The target is the addiction module antidote protein from Pseudomonadota.

Target sequence: MALKITPFDAAEYFDDAESQAEFLADAFETGDATYIAHALGVIARARGMTAVAKNAGVTREALYKALSDKGDPRLSTLLGVTKALGLQLDVKPIGPGSLGA

Starting nanobody, numbered sequentially along the chain: EVQLVESGGGVVQPGGSLRLSCAASGFTLSDYVMYWYRQAAGIERELIASIFRGGITYYADSVKGRFTISRDNSENTMYLQMNSLRAEDTGLYYCVKGTLRLTESEFVIELDHWGQGTLVTVSS

In silico complex, binder last:
Amino acid sequence: MALKITPFDAAEYFDDAESQAEFLADAFETGDATYIAHALGVIARARGMTAVAKNAGVTREALYKALSDKGDPRLSTLLGVTKALGLQLDVKPIGPGSLGA
Amino acid sequence: EVQLVESGGGVVQPGGSLRLSCAASGFTLSDYVMYWYRQAAGIERELIASIFRGGITYYADSVKGRFTISRDNSENTMYLQMNSLRAEDTGLYYCVKGTLRLTESEFVIELDHWGQGTLVTVSS
């Protein structure tokens, strides 16, 4: 019998917009699309999946599907989700990191 | 096979320092969320520190400012630097592997492997 330990509750640890943005930025740095989608799902669940889906212009079921292992969210869905979370994506150069230095 | 082996525990006086290590095998440590948990006698296991795949860290309020989680990806090893130790830090310290999953329509971080623990005793 395999004992499954209680899942980590992201809502307790990412409870404001700044901490949620830090978590998502950390996930985006991995470049792993599945991990990024799951991280968005963790934060969306913490904020309320139904509210996030409504503000992103999709159904709750469509949001779950888009962020799942088999999902490949469109750019519009990604932008809608980040906007619904009160976040804006930002782009920076990858190392050496500073062309103006 | 996934293995997590903690070391570095021992007996230390209040105000002292210890550095715990967690050597990982069977997986690449930096591909997962990693945690330190501790358990005092008769109490539930407490999450004290975490390090995420991109390197962001989080700490329980009880250890914030005193403990530092880090990792060395070339050695596939995680560390916990514990400074300004107090009697209430006494306990068994576990290294734990976390995986982001979609389980039954919930996005969760599953704690799927635990080390055996290393004992830290803070007493005068």

All structures and outcomes here come from computational predictions of the interface, not from measurement.

Carrying p.Gly54Ala/p.Phe107Ile, the binder is predicted to attach far less firmly than the starting design, our template until something betters it. In the template, Gly54 in CDR2 hydrogen-bonds through its backbone to target Asp26, while Phe107 in CDR3 lies against target His38, Gly41, Val42, Tyr64 and Leu67. The variant has no reliable pose, so the two swaps cannot be disentangled.

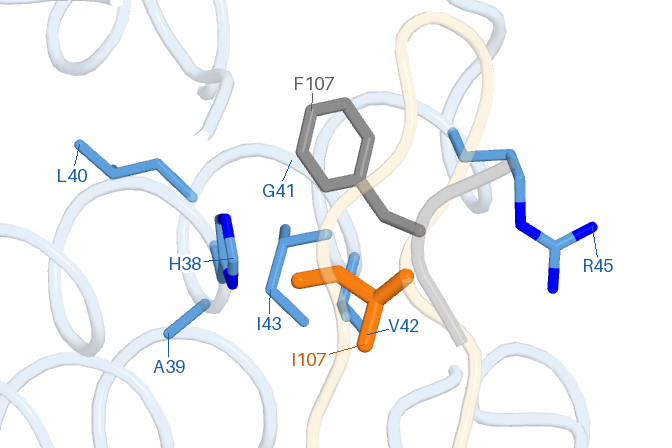
The p.Phe107Ile swap on the template's pose, with the old side chain gray, the new one orange, and target residues including His38, Val42 and Arg45 blue. The close-ups each come from a single predicted structure, whose polar contacts are dashed; the text goes by what most predictions agree on, which may be fewer bonds.

Assuming the binder acquires p.Gly54Tyr alone, the modelled complex is far less stable. No convincing placement emerges, but I suspect that the loop's approach to target Asp26 needs glycine's small size or backbone freedom.

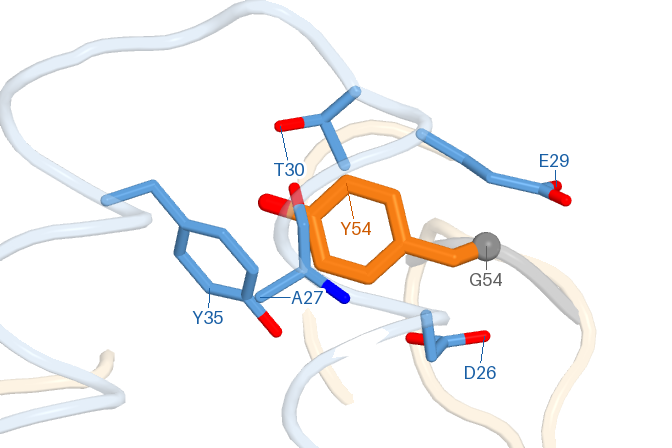
The p.Gly54Tyr swap on the template's pose, near target Asp26, Glu29 and Thr30.

With p.Ile56Leu/p.Phe107Ile/p.Val108Leu, predicted affinity roughly matches that of the template, which stays. Binder Leu56 keeps the contacts with target Glu22 and Asp26 and adds Phe14 and Phe23. Meanwhile CDR3 loosens: Ile107 reaches only target Val42 and Arg45, Leu108 leaves target Pro7, and nearby contacts with target Tyr64 and Ser68 disappear. A gain in one loop may offset losses in the other.

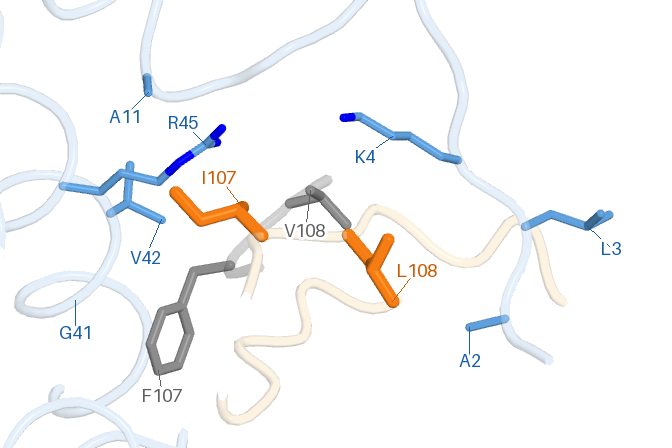
The p.Phe107Ile/p.Val108Leu swaps with target Leu3, Gly41, Val42 and Arg45.

The modelled interface after p.Leu100Met is plausibly more stable, and this design becomes the template. Like leucine, the CDR3 methionine rests on target Tyr35 and His38, but it also reaches Phe23 and makes a backbone hydrogen bond to His38. The longer, flexible chain probably fits this aromatic patch more fully.

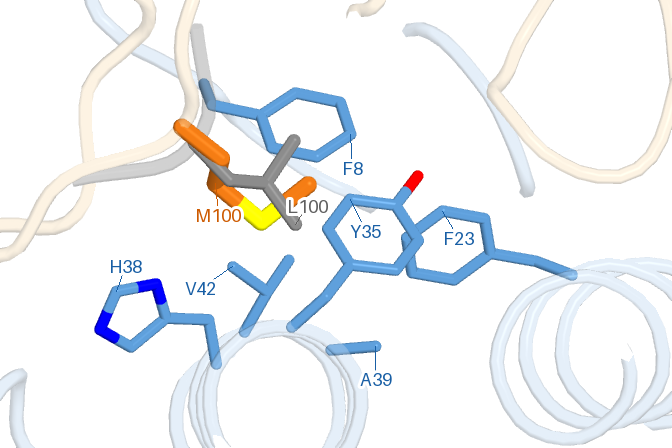
The p.Leu100Met swap among target Phe23, Tyr35 and His38.

Carrying p.Ser105Ile/p.Phe107Pro, the binder is expected to hold less firmly. Its Ser105 lies against target Tyr64 and hydrogen-bonds to it through the backbone, whereas Ile105 only grazes it. Binder Pro107 keeps target His38, Gly41 and Val42 and adds Arg45, but also loses Tyr64. Releasing that tyrosine is the likely cost.

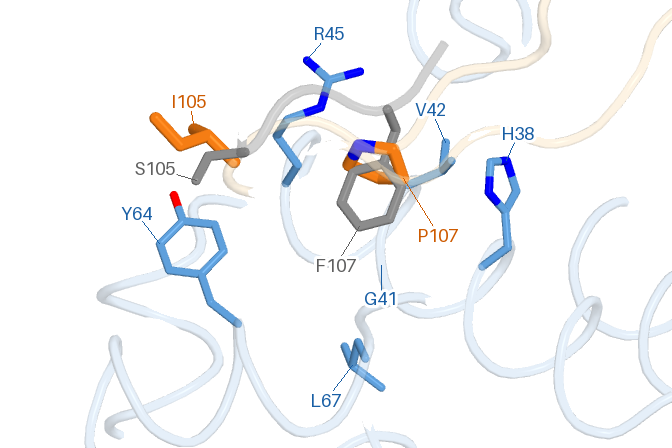
The p.Ser105Ile/p.Phe107Pro swaps beside target His38, Arg45 and Tyr64.

If the binder takes on p.Tyr58Arg, the predicted complex is much less stable, with no dependable pose. Tyr58 in CDR2 leans on target Tyr13, and a flexible, charged side chain is presumably a poor substitute in that aromatic pairing.

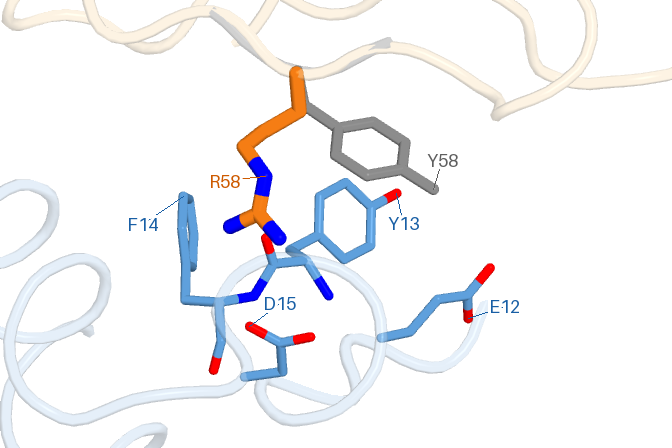
The p.Tyr58Arg swap on the template's pose, by target Glu12, Tyr13 and Phe14.

With p.Ser50Val/p.Arg53Ser/p.Leu111Thr, computed affinity falls far below the template's. Binder Arg53 sits against target Thr30 and Tyr35 and forms a salt bridge with Asp32, which serine cannot do. Binder Ser50 merely brushes target Tyr13, and Leu111 meets target Thr6. The lost charge is my main suspect, but the variant cannot be placed with confidence and any of the swaps could contribute.

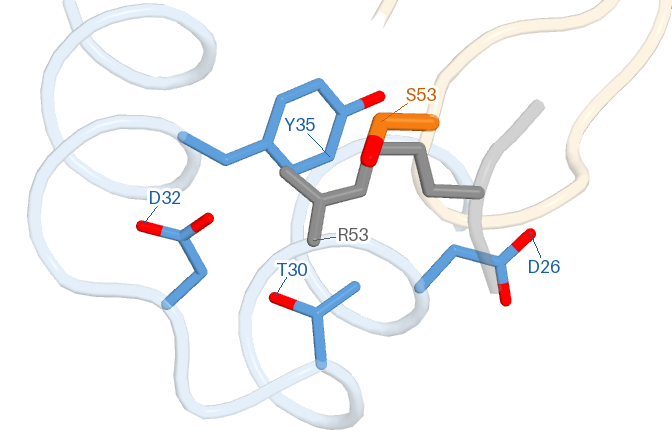
The p.Arg53Ser swap near target Thr30, Asp32 and Tyr35.

The interface after p.Arg53Tyr/p.Ile109Thr is predicted to be far less stable, and its geometry is uncertain. Target Asp32 again loses its charged partner, while binder Ile109, which covers target Phe8, becomes smaller and more polar. Either change might suffice.

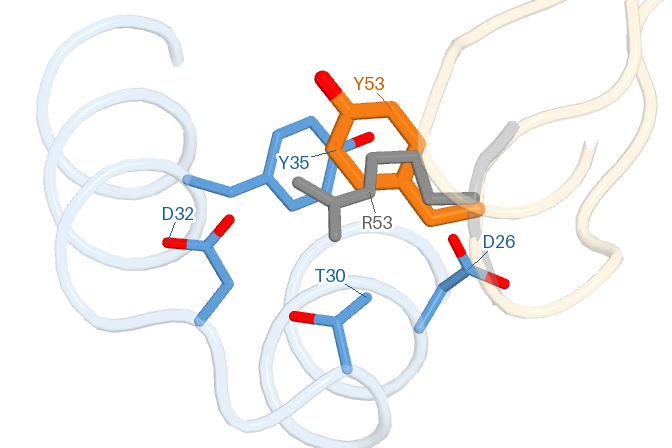
The p.Arg53Tyr swap on the template's pose, near target Thr30, Asp32 and Tyr35.

Bearing p.Met100Phe/p.Ser105Asp/p.Phe107Ile, the binder is predicted to attach less firmly. Its Phe100 keeps target Tyr35 and His38 but loses Phe23 and the hydrogen bond to His38. The backbone bond from binder position 105 moves from target Tyr64 to Arg45, and Ile107 gives up target His38 and Tyr64 while gaining Arg45. The new arginine contacts apparently do not repay these losses.

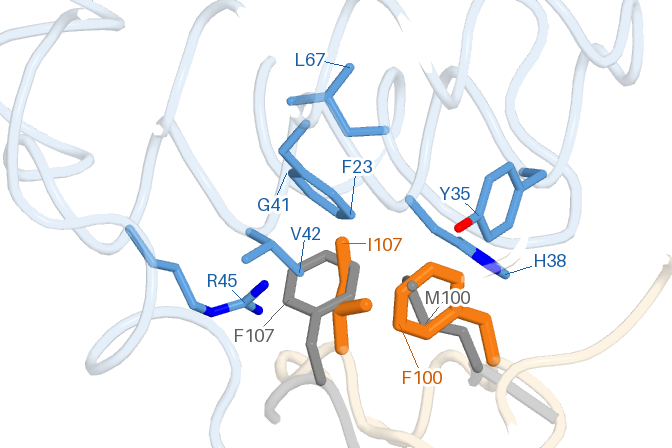
The p.Met100Phe/p.Phe107Ile swaps with target Phe23, Tyr35, His38 and Arg45.

Assuming the binder acquires p.Gly54Ser/p.Met100Leu/p.Phe107Ile, the computed complex is far less stable and has no trustworthy arrangement. Binder Leu100 and Ile107 have already appeared together without a collapse, so suspicion falls on replacing Gly54 beside target Asp26, even with a small residue.

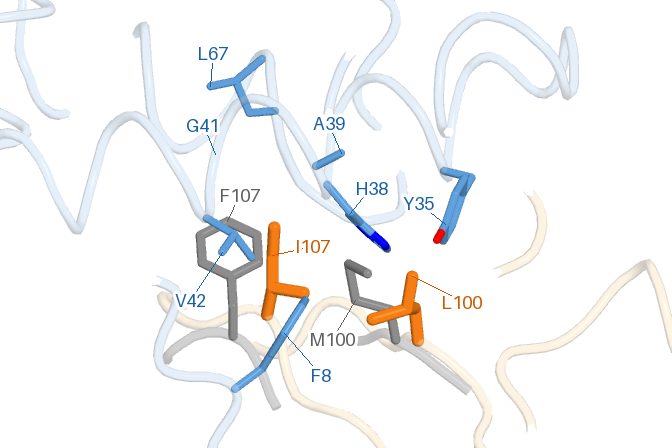
The p.Met100Leu/p.Phe107Ile swaps on the template's pose, near target Tyr35, His38 and Val42.

With p.Ile56Leu/p.Met100Leu/p.Leu102Pro, predicted affinity rises, and all three swaps pass into the template. Binder Leu56 again adds target Phe14 and Phe23, suggesting that its branching suits those rings. Binder Leu100 trades target Phe23 and the His38 hydrogen bond for contact with Thr34. Its neighbour Pro102 meets target Asp69 instead of Tyr64 and Ser68, and binder Val108 picks up target Asp9. The extra CDR2 packing is an attractive explanation, though it is never tested alone.

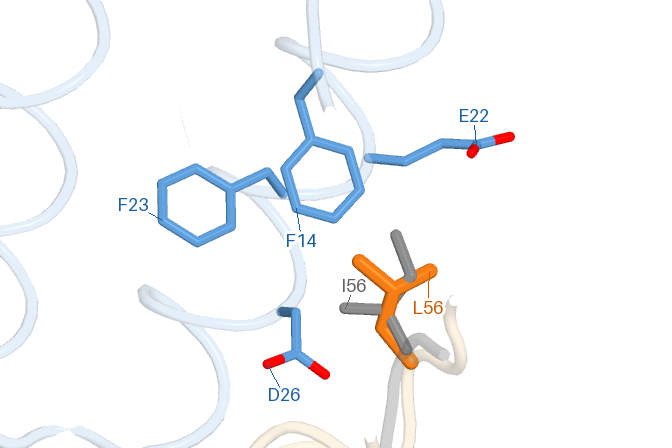
The p.Ile56Leu swap among target Phe14, Glu22, Phe23 and Asp26.

After p.Gly55Tyr/p.Phe107Tyr/p.Val108Tyr, the modelled interface is plausibly less stable. Binder Tyr55 preserves the backbone bond to target Asp26, and Tyr107 keeps the ring's packing while adding target His38 and a hydrogen bond to the Tyr64 backbone. However, binder Tyr108 loses target Asp9, and Leu56 loses target Glu22. These mixed changes do not clearly explain the decline.

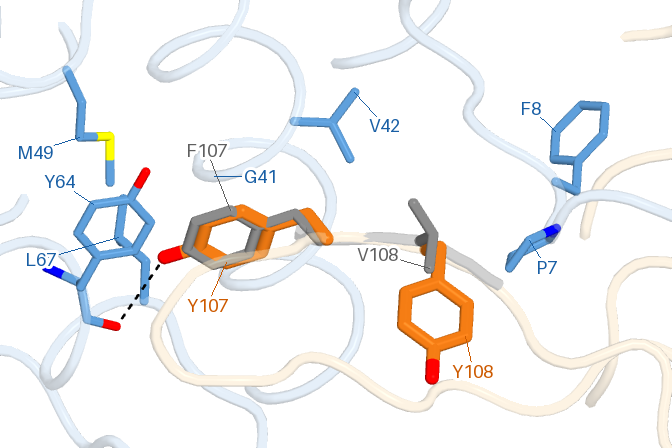
The p.Phe107Tyr/p.Val108Tyr swaps with target Pro7, Val42, Met49 and Tyr64.

Carrying p.Leu100Thr/p.Glu104His, the binder is expected to attach about as firmly, and the template stands. Its shorter Thr100 retains target His38 but not Thr34 or Tyr35. Binder His104 lacks glutamate's backbone bond to target Tyr64 and only skims Asp69. The lost contacts seem dispensable here.

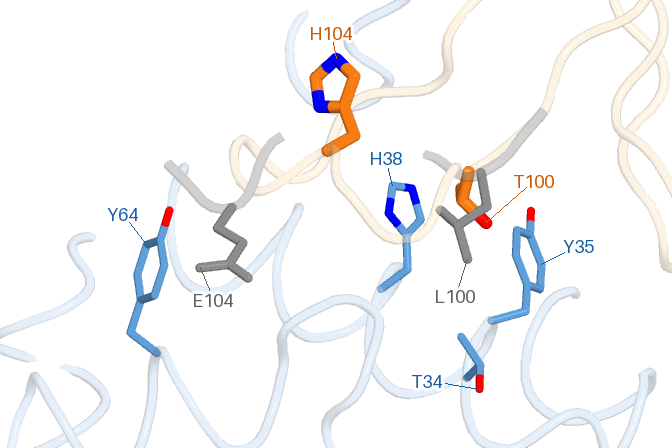
The p.Leu100Thr/p.Glu104His swaps near target Thr34, Tyr35, His38 and Tyr64.

If the binder takes on p.Glu104Pro/p.Phe107Leu/p.Ile109Asp, the predicted complex is far less stable, with no credible pose. In the template, Ile109 pairs backbone to backbone with target Phe8 and rests on its ring, an unwelcoming place for a carboxylate. Binder Leu107 also removes an aromatic face from the target's helices, and Pro104 may distort the backbone that bonds to target Tyr64. Their shares cannot be separated.

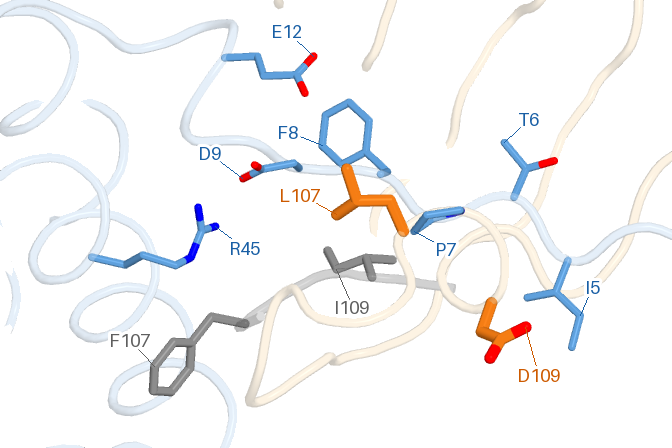
The p.Phe107Leu/p.Ile109Asp swaps on the template's pose, by target Pro7, Phe8 and Arg45.

With p.Pro102Asn/p.Glu104Asp, computed affinity increases, giving a new template. Binder Pro102 only touches target Asp69, whereas Asn102 hydrogen-bonds to target His38, Asp69 and the Thr34 backbone, lies against Ser68, and pairs its own backbone with that of Asp69. Binder Asp104 loses the bond to target Tyr64 and makes only glancing contact. The asparagine's polar network probably drives the gain, although the swaps arrive together.

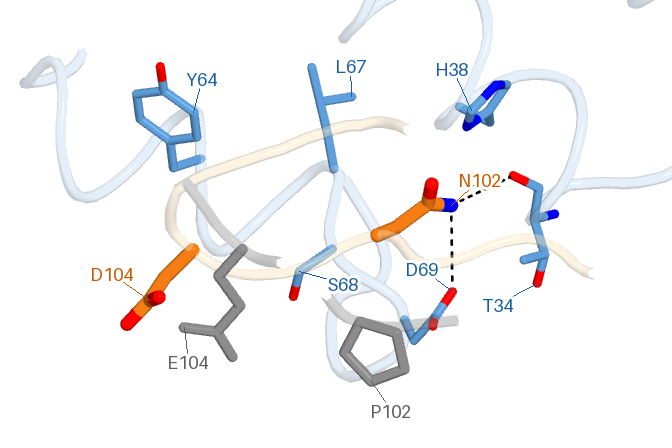
The p.Pro102Asn/p.Glu104Asp swaps, with the old binder laid onto the new pose, near target Thr34, His38, Ser68 and Asp69.

The interface after p.Arg53His/p.Arg101Asn is predicted to be far less stable. Binder His53 keeps target Tyr35 but loses Asp32, salt bridge included. Binder Arg101 has only a faint contact with target Asp69 to lose, so the broken bridge is the likelier cause.

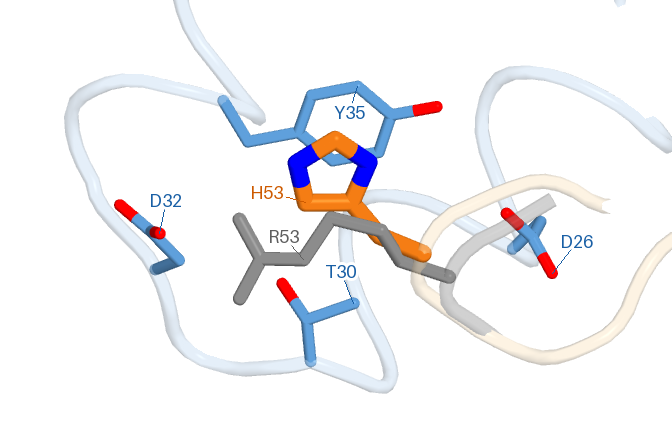
The p.Arg53His swap beside target Asp32 and Tyr35.

Bearing p.Ser50Asp/p.Phe107Tyr, the binder is predicted to hold far less firmly and finds no reliable placement. Its Tyr107 has previously fitted against the target's helices, which points tentatively to position 50. Serine there lies just within reach of target Phe8, where aspartate could bury a charge.

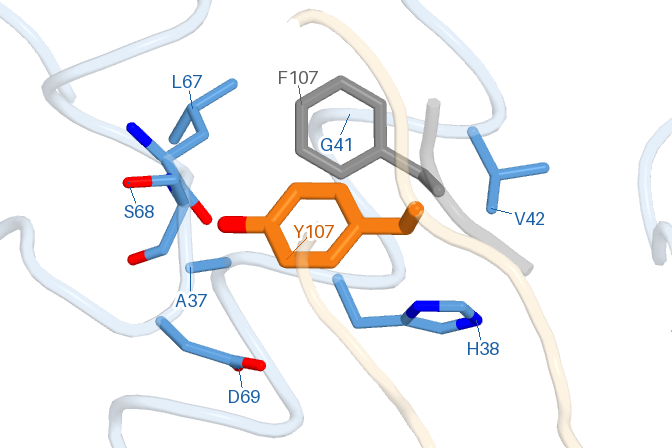
The p.Phe107Tyr swap on the template's pose, near target His38, Val42 and Leu67.

The best design overall carries p.Ile56Leu/p.Leu102Asn/p.Glu104Asp relative to the start and is predicted to bind far better: EVQLVESGGGVVQPGGSLRLSCAASGFTLSDYVMYWYRQAAGIERELIASIFRGGLTYYADSVKGRFTISRDNSENTMYLQMNSLRAEDTGLYYCVKGTLRNTDSEFVIELDHWGQGTLVTVSS

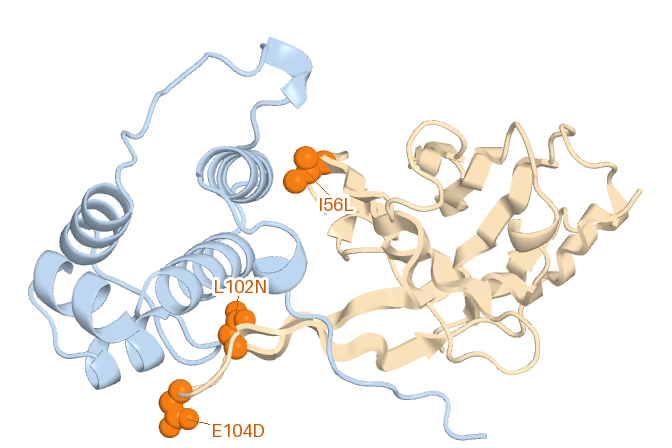
The whole final complex, target pale blue and binder pale orange, with side chains that differ from the start as orange spheres.

Against this target, the predictions favor a CDR2 with Arg53 bridging to target Asp32 and the backbone of binder positions 54 to 56 bonded to target Asp26. They favor covering the target's Phe8, Tyr13, Phe14 and Phe23 with aromatic and aliphatic side chains, supplied by binder Tyr35, Leu47, Phe52, Leu56, Tyr58 and Ile109. In CDR3, they favor phenylalanine at 107 against the target's helices and asparagine at 102 to hydrogen-bond with target Thr34, His38 and Asp69, while binder positions 100 and 104 look more forgiving.

The clearest things to avoid in the binder are bulk at Gly54 and arginine in place of Tyr58. On the evidence of combined swaps only, the predictions also disfavor even small side chains at 54, replacing Arg53 or Ser50, and making Ile109 polar.